Fitting a minibinder to a gamma-glutamylcyclotransferase

The surface covered by the binder in this study lay on the gamma-glutamylcyclotransferase of Pseudalkalibacillus caeni. It ran from the target's helices across its loops and strands, mixing hydrophobic, polar and charged side chains.

The target sequence, possibly a single domain of the protein, was: MLSDRIPFFIYGSLRKSFENHDAYLKGKIDKEIPAEIKGTLYEVKDEYYPCLVKGKGIVIGEVVYPAEGHYNQVLKMLDQLEDYDCNNPENSLYIREKVEVETSGPERVTAWTYYWNNQLPIGVKVESGDWKKHREK

The starting minibinder, 67 residues long, was: QEISPMDRAIIEKLSKVVAYRLKRLKSPEDKEKLVEEHEKRHSKGNLSEAAVSLLKEVFRALLAASQ

Predicted starting complex, target first:
């Protein structure tokens, strides 16, 4: 069992307006709050997936809190979807790490998020930091 | 043997991941190792048995095409 049961910051295809949100998260999430983190967002070349890199920019997303009894299901599903293997992180597509999240609320939030493996190439920068706006063009 | 929409979406994304990663490798042995690791990694997840079988079939097709 993981040592921390903290929420998740999502910035890509799992955000509420995307079809994957309903496929993976509906019925498993207690609350979902607009949020942002420090970082830089890129697209993967010729793919419809974003990649998050550490950096000085702002990335727009949501912090999601799994409902009671669903935390481990959500964690396992997200790790699988993002190709994260904690036993072999160098061969993972994304790496799960903690991040400090800014919300409209007064409290500081620490969440899990998925950073692009820095051994892999990146594509075009998403200047807005907002994958939803980027996909809306 | 139906595969759920969720399992199909996972297979589709992971297929793109493996294809992407295979393009970066030159050694046939390294390509085989990559595919073996991903087969093992994703056989232990939440995928149904039918979904795991399809995933392995797709990964092996991608490996063959990458040669």
């Amino acid at each position: 069992m993981l040592s921390d049961r903290i929420p998740f910051f999502i910035y890509g295809s799992l955000r509420k307006s995307f079809e994957n949100h309903d496929a993976y998260l509906k019925g498993k999430i207690d609350k979902e709050i607009p949020a942002e983190i420090k970082g830089t967002l890129y697209e993967v070349k010729d793919e419809y997936y974003p990649c998050l890199v550490k950096g000085k920019g702002i990335v727009i997303g949501e912090v999601v809190y799994p409902a009671e009894g669903h935390y481990n299901q959500v964690l396992k599903m997200l790790d699988q979807l993002e190709d994260y293997d904690c036993n072999n992180p160098e061969n993972s597509l994304y790496i799960r790490e903690k991040v400090e999240v800014e919300t409209s609320g007064p409290e500081r939030v620490t969440a899990w998020t998925y950073y692009w493996n820095n051994q892999l190439p990146i594509g075009v920068k998403v200047e807005s930091g907002d994958w939803k706006k980027h996909r809306e063009k | 043997q139906e595969i759920s929409p969720m399992d199909r979406a996972i297979i589709e994304k992971l297929s793109k991941v493996v294809a992407y990663r295979l393009k970066r490798l030159k050694s046939p042995e390294d390509k085989e190792k990559l595919v073996e690791e991903h087969e093992k990694r994703h056989s232990k997840g939440n995928l149904s048995e039918a979904a795991v079988s399809l995933l392995k079939e797709v990964f092996r097709a991608l490996l063959a095409a990458s040669q």

Every structure and every change in binding came from a computer model, and none was measured. In each round, a script edited the working design, meaning the best one so far. At the outset, the model could not place the binder on the target with confidence.

Round one tried K13L in the binder's first helix, where the lysine had no contacts that could be trusted. The variant came out behind in the prediction and was dropped. Its placement was also uncertain, so there was no interface to explain the result.

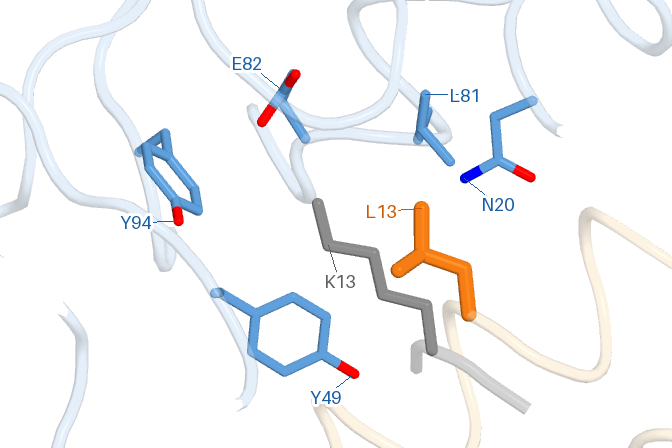
K13L is shown near target N20, Y49, L81, E82 and Y94, with the old side chain gray, the new one orange and target residues blue. Here and below, any dashes link polar atoms that lie close in one sampled model; the text goes by what most predictions agree on, which may be fewer bonds.

Round two made I10M in the same helix, again with no reliable partners for the old residue. Predicted affinity increased greatly, and this became the working design. The binder now had a defined position, with M10 against target Y24, Q80 and L81 and its backbone hydrogen-bonded to Y24. Longer and more flexible than isoleucine, methionine probably fitted this patch well enough to anchor the helix.

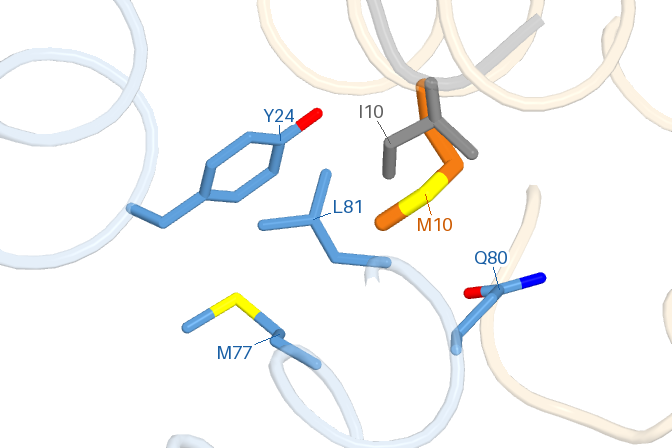
I10M is shown with target Y24, M77, Q80 and L81.

In round three, V17K replaced a first-helix valine that rested on target D83 and L93. The variant was predicted to bind more weakly and was set aside. The lysine kept L93 and added a salt bridge to target E82 and a hydrogen bond to the backbone of L81. Binder K13 gained contacts with target E19 and N20, while binder H42 lost its hydrogen bond to target Q80. These contacts did not readily explain the setback, though lysines one turn apart, at 13 and 17, may have repelled each other.

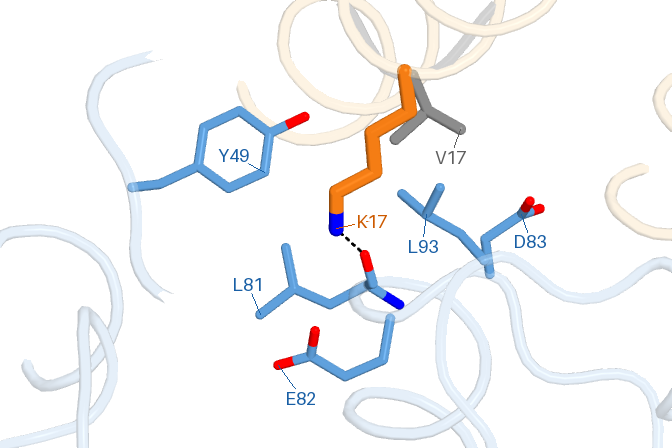
V17K is shown with target Y49, L81, E82, D83 and L93.

Round four tried K13D+H42N. Binder K13 had leaned on target L81, and H42, in the second helix, had hydrogen-bonded to target Q80 and D83. The pair was predicted to stabilize the complex and was kept. D13 held on to L81 and hydrogen-bonded to target N20 and Y24, while N42 bonded to Q80. Binder A9 also engaged target Y24 and binder R21 paired with target D83, although binder R41 lost contacts. The short aspartate plausibly suited the target's amide and hydroxyl donors, but neither edit could be credited alone.

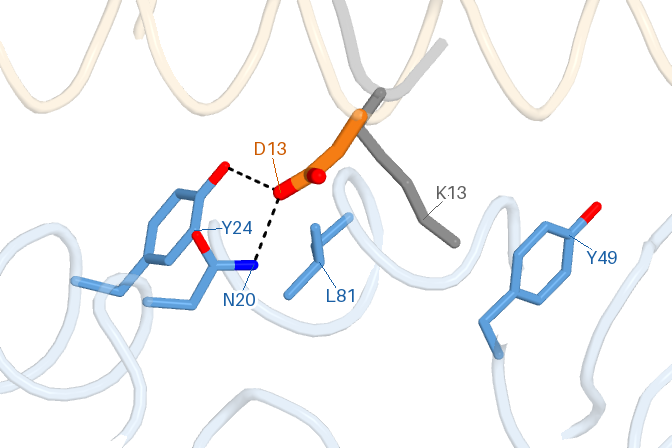
K13D is shown with target N20, Y24, Y49 and L81.

Round five brought M10I+Y20R, both in the first helix. M10 had touched target Y24, M77, Q80 and L81, and Y20 had lain against target V44, E47, L93 and W116. The design was predicted to bind far worse, and both edits were discarded. The model could no longer settle on a placement. Losing the methionine or putting a charge against a largely hydrophobic patch could each have contributed.

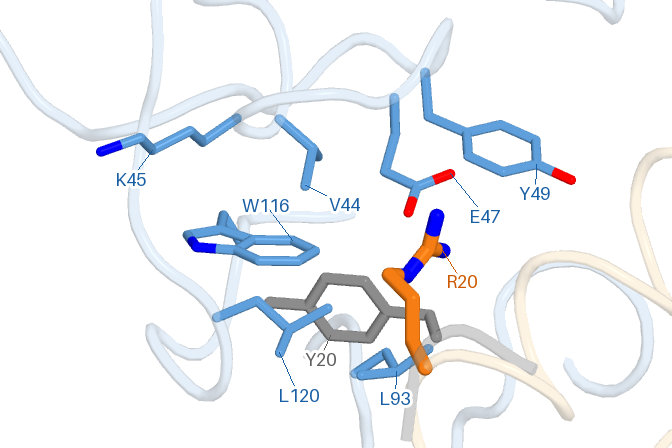
Y20R is shown with target residues including V44, E47, L93 and W116.

Round six tested R21F+R41K. Both binder arginines had formed salt bridges with target D83; R41 had also reached target D85, and R21 had contacted N91 and L93. Predicted affinity decreased sharply, so the arginines stayed. F21 lay against target L93 and L120 with no polar bonds, and K41 held D83 but not D85. The likely cost was poorer pairing with the target's acidic loop, though each edit's share was unknown.

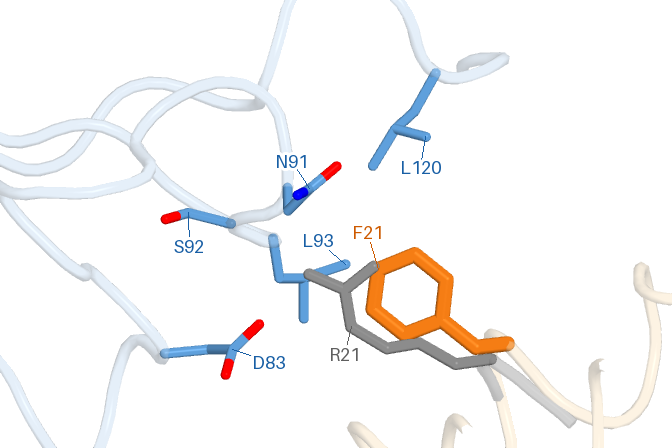
R21F is shown with target D83, N91, S92, L93 and L120.

Round seven made M10I alone, replacing the methionine nestled among target Y24, M77, Q80 and L81. It came out far behind in the prediction and was rejected. Isoleucine touched only Y24 and L81, while binder M6 lost target M77 and binder A9 no longer rested against Y24. Apparently a hydrophobic side chain was not enough, and methionine's unbranched reach helped seat its neighbors too.

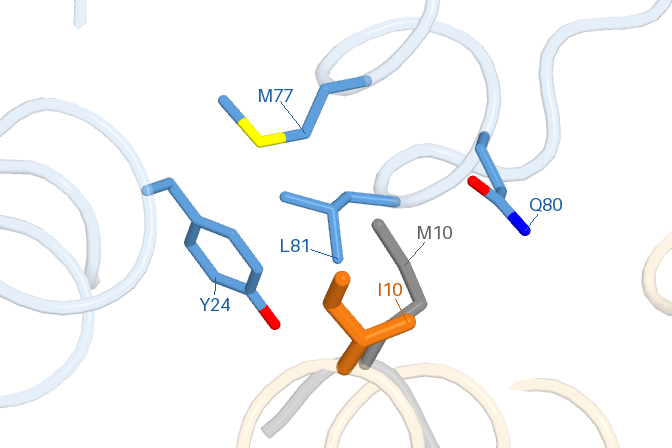
M10I is shown with target Y24, M77, Q80 and L81.

Round eight combined M6V+G45H. M6, early in the first helix, had covered target A23, Y24 and M77, whereas G45, in a binder loop, had no lasting partner. The combination was predicted to destabilize the complex and was dropped. V6 reached only Y24, H45 touched target Q80, and binder H38 lost its hydrogen bond to target D83. Valine may have been too short, but the loop edit could also have mattered.

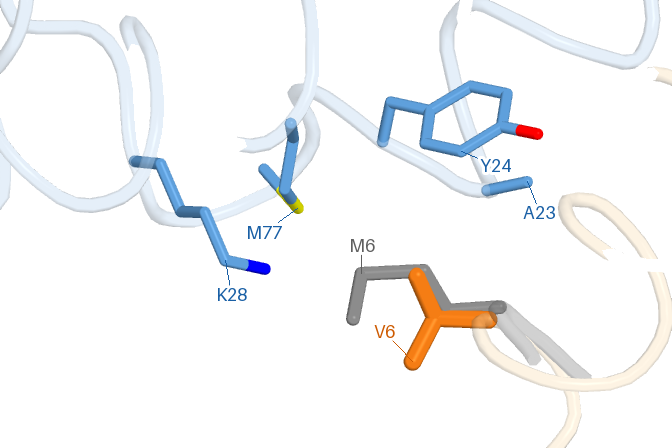
M6V is shown with target A23, Y24, K28 and M77.

In round nine, H38R changed the second-helix histidine that hydrogen-bonded to target D83. The variant was predicted to bind more tightly and became the working design. R38 formed a salt bridge with D83 and a hydrogen bond to the backbone of target N91, and binder R41 gained a bond to the D83 backbone. A longer, reliably positive side chain seemed to suit this loop, even though binder E37 now sat near target D85.

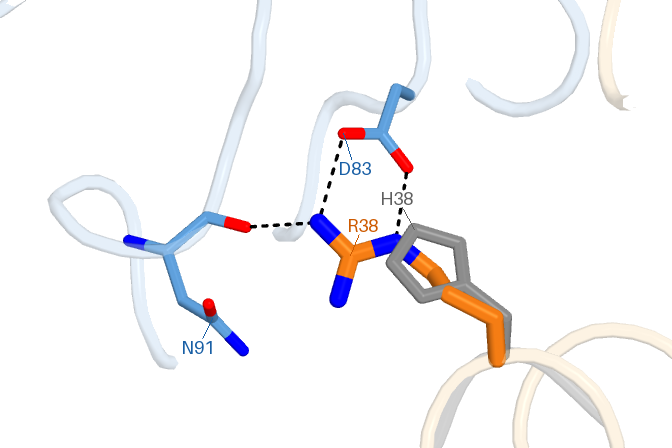
H38R is shown with target D83 and N91.

Round ten tried E37Q on that second-helix glutamate, whose negative charge lay close to that of target D85. Predicted affinity decreased, and E37 stayed. The glutamine removed the like-charge pairing and hydrogen-bonded to target N91, so the contacts did not account for the loss.

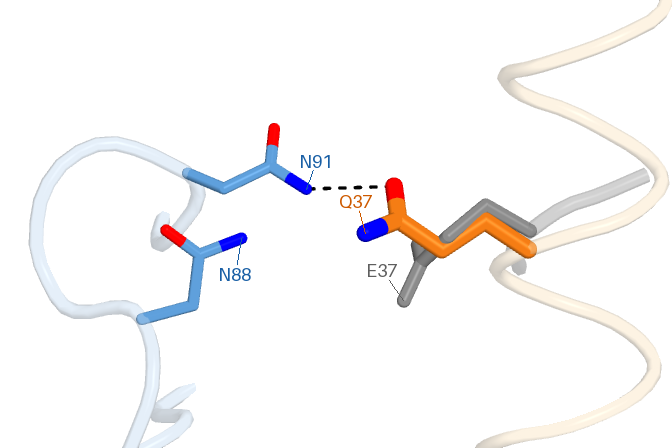
E37Q is shown with target N88 and N91.

Round eleven returned to V17K, with the valine still resting on target D83 and L93. This time the edit came out ahead in the prediction and was kept. K17 again engaged target L81, E82 and L93, while binder R21 regained target L93 and binder R24 formed a salt bridge with target D46. Since round three, the working design had acquired K13D+H38R+H42N. Perhaps D13 now attracted the lysine where K13 had repelled it, although that was not tested separately.

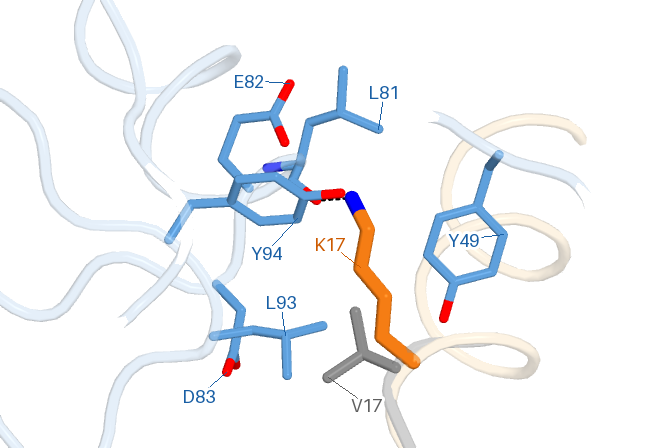
V17K is shown with target Y49, L81, E82, D83, L93 and Y94.

Round twelve made L14M+N42H. Both binder residues had met target Q80, the first-helix leucine through packing and the asparagine through a hydrogen bond. The pair was predicted to destabilize the complex severely and was discarded. M14 still lay against Q80, but H42 only grazed it, and binder R41 lost its bond to the backbone of target D83. The missing hydrogen bonds offered a possible reason, without clearing the methionine.

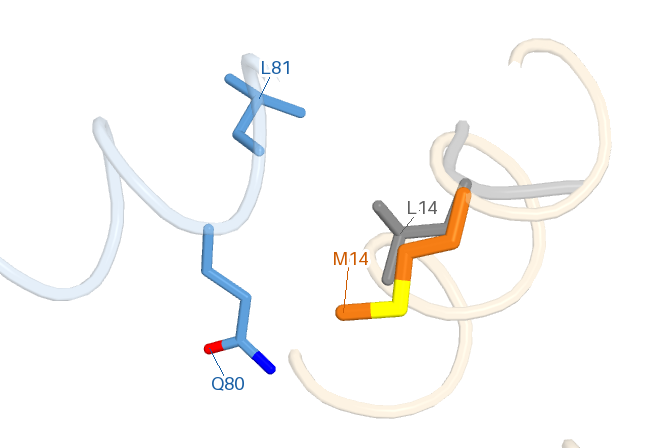
L14M is shown with target Q80 and L81.

Round thirteen tested L14A+K17I, replacing the leucine beside target Q80 and the lysine that engaged target L81, E82 and L93. The variant was predicted to bind worse, so the working design stood. A14 had no persistent contact, and I17 touched target D83 and L93 without the lysine's polar bonds. Binder M6, A9 and M10 also lost contacts, suggesting that one or both edits loosened the start of the helix.

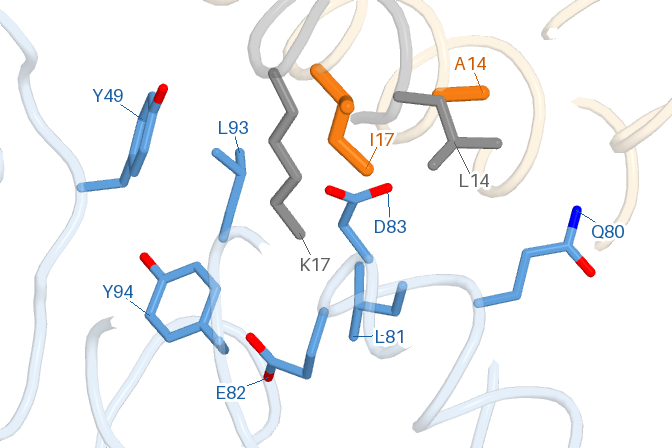
L14A+K17I is shown with target residues including Q80, L81, E82, D83 and L93.

In round fourteen, M6N changed the methionine spanning target A23, Y24 and M77. It came out behind in the prediction and was dropped. The asparagine touched only A23, hydrogen-bonding to its backbone, and binder A9 lost its packing against target Y24. As with valine, the shorter side chain covered less of the patch, and the new bond apparently could not compensate.

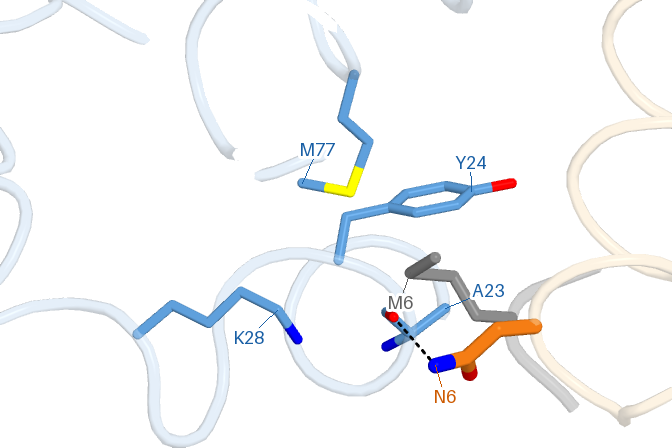
M6N is shown with target A23, Y24, K28 and M77.

Round fifteen made E57A in the third helix, where the glutamate had no regular contact with the target. Predicted affinity was essentially unchanged, and the edit was not carried forward. The alanine found no partner either, as expected for a position away from the interface.

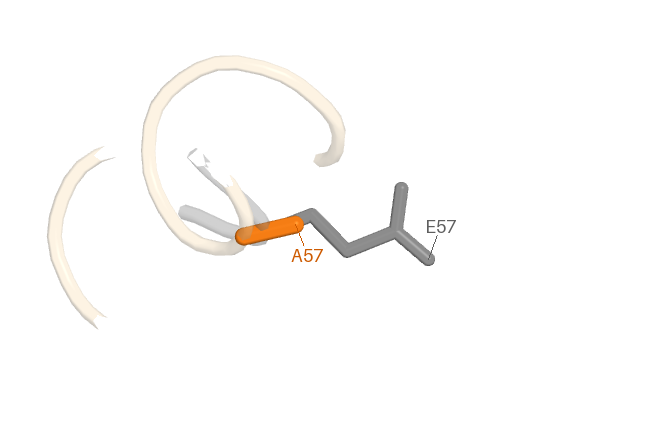
E57A is shown, with no target residue close enough to draw.

Round sixteen tried Y20F+N46V. Y20 had lain against target V44, E47, L93 and W116, while N46, in a binder loop, had no consistent partner. The design was predicted to bind better, and both edits were kept. F20 retained V44, L93 and W116 and exchanged E47 for target P121. V46 settled against target K76 and M77, its backbone hydrogen-bonding to Q80, as did the backbone of binder N42. Both edits plausibly improved hydrophobic packing, but their contributions could not be separated.

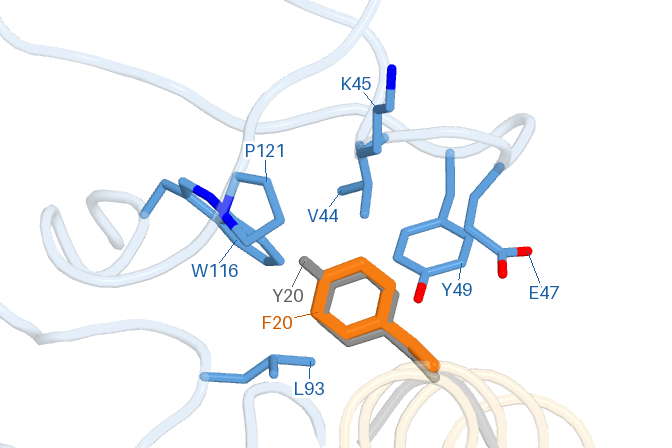
Y20F is shown with target residues including V44, E47, L93, W116 and P121.

That design, carrying I10M+K13D+V17K+Y20F+H38R+H42N+N46V, was the best overall. It was predicted to bind far more tightly than the start, through a confidently modelled interface.

Its sequence was: QEISPMDRAMIEDLSKKVAFRLKRLKSPEDKEKLVEEREKRNSKGVLSEAAVSLLKEVFRALLAASQ

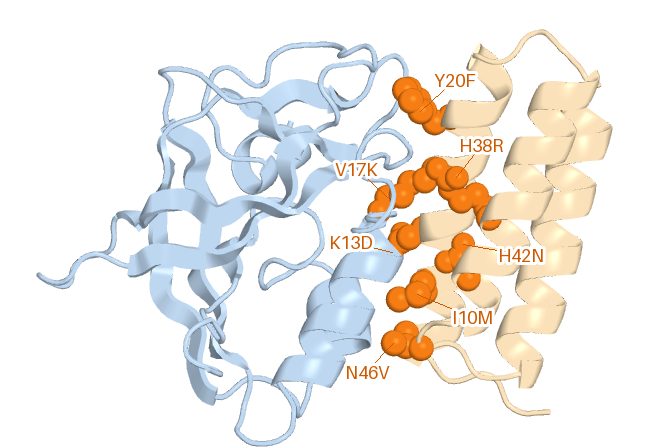
The final complex is shown with the target pale blue, the binder pale orange and the side chains that differ from the start as orange spheres.

So what did this target want? Most clearly, the predictions favored long, flexible hydrophobic side chains, methionines at binder positions 10 and 6, over the patch around target Y24 and M77. They favored arginine at 38, which joined binder R41 in facing the acidic loop around target D83 and D85. Lysine at 17, paired with target E82, helped only once K13D+H38R+H42N was present. On the less direct evidence of paired edits, the favored binder had a short hydrogen-bond acceptor at 13 for target N20 and Y24, leucine at 14 and asparagine at 42 beside target Q80, an aromatic ring at 20 against target V44, L93 and W116, arginine at 21 near target N91, and a small hydrophobic residue at 46 against target K76 and M77.

The predictions argued against shortening either methionine, against changes that stripped polar bonds from target Q80 and the acidic loop, and against assuming that a new hydrogen bond or the removal of a like charge would pay off by itself.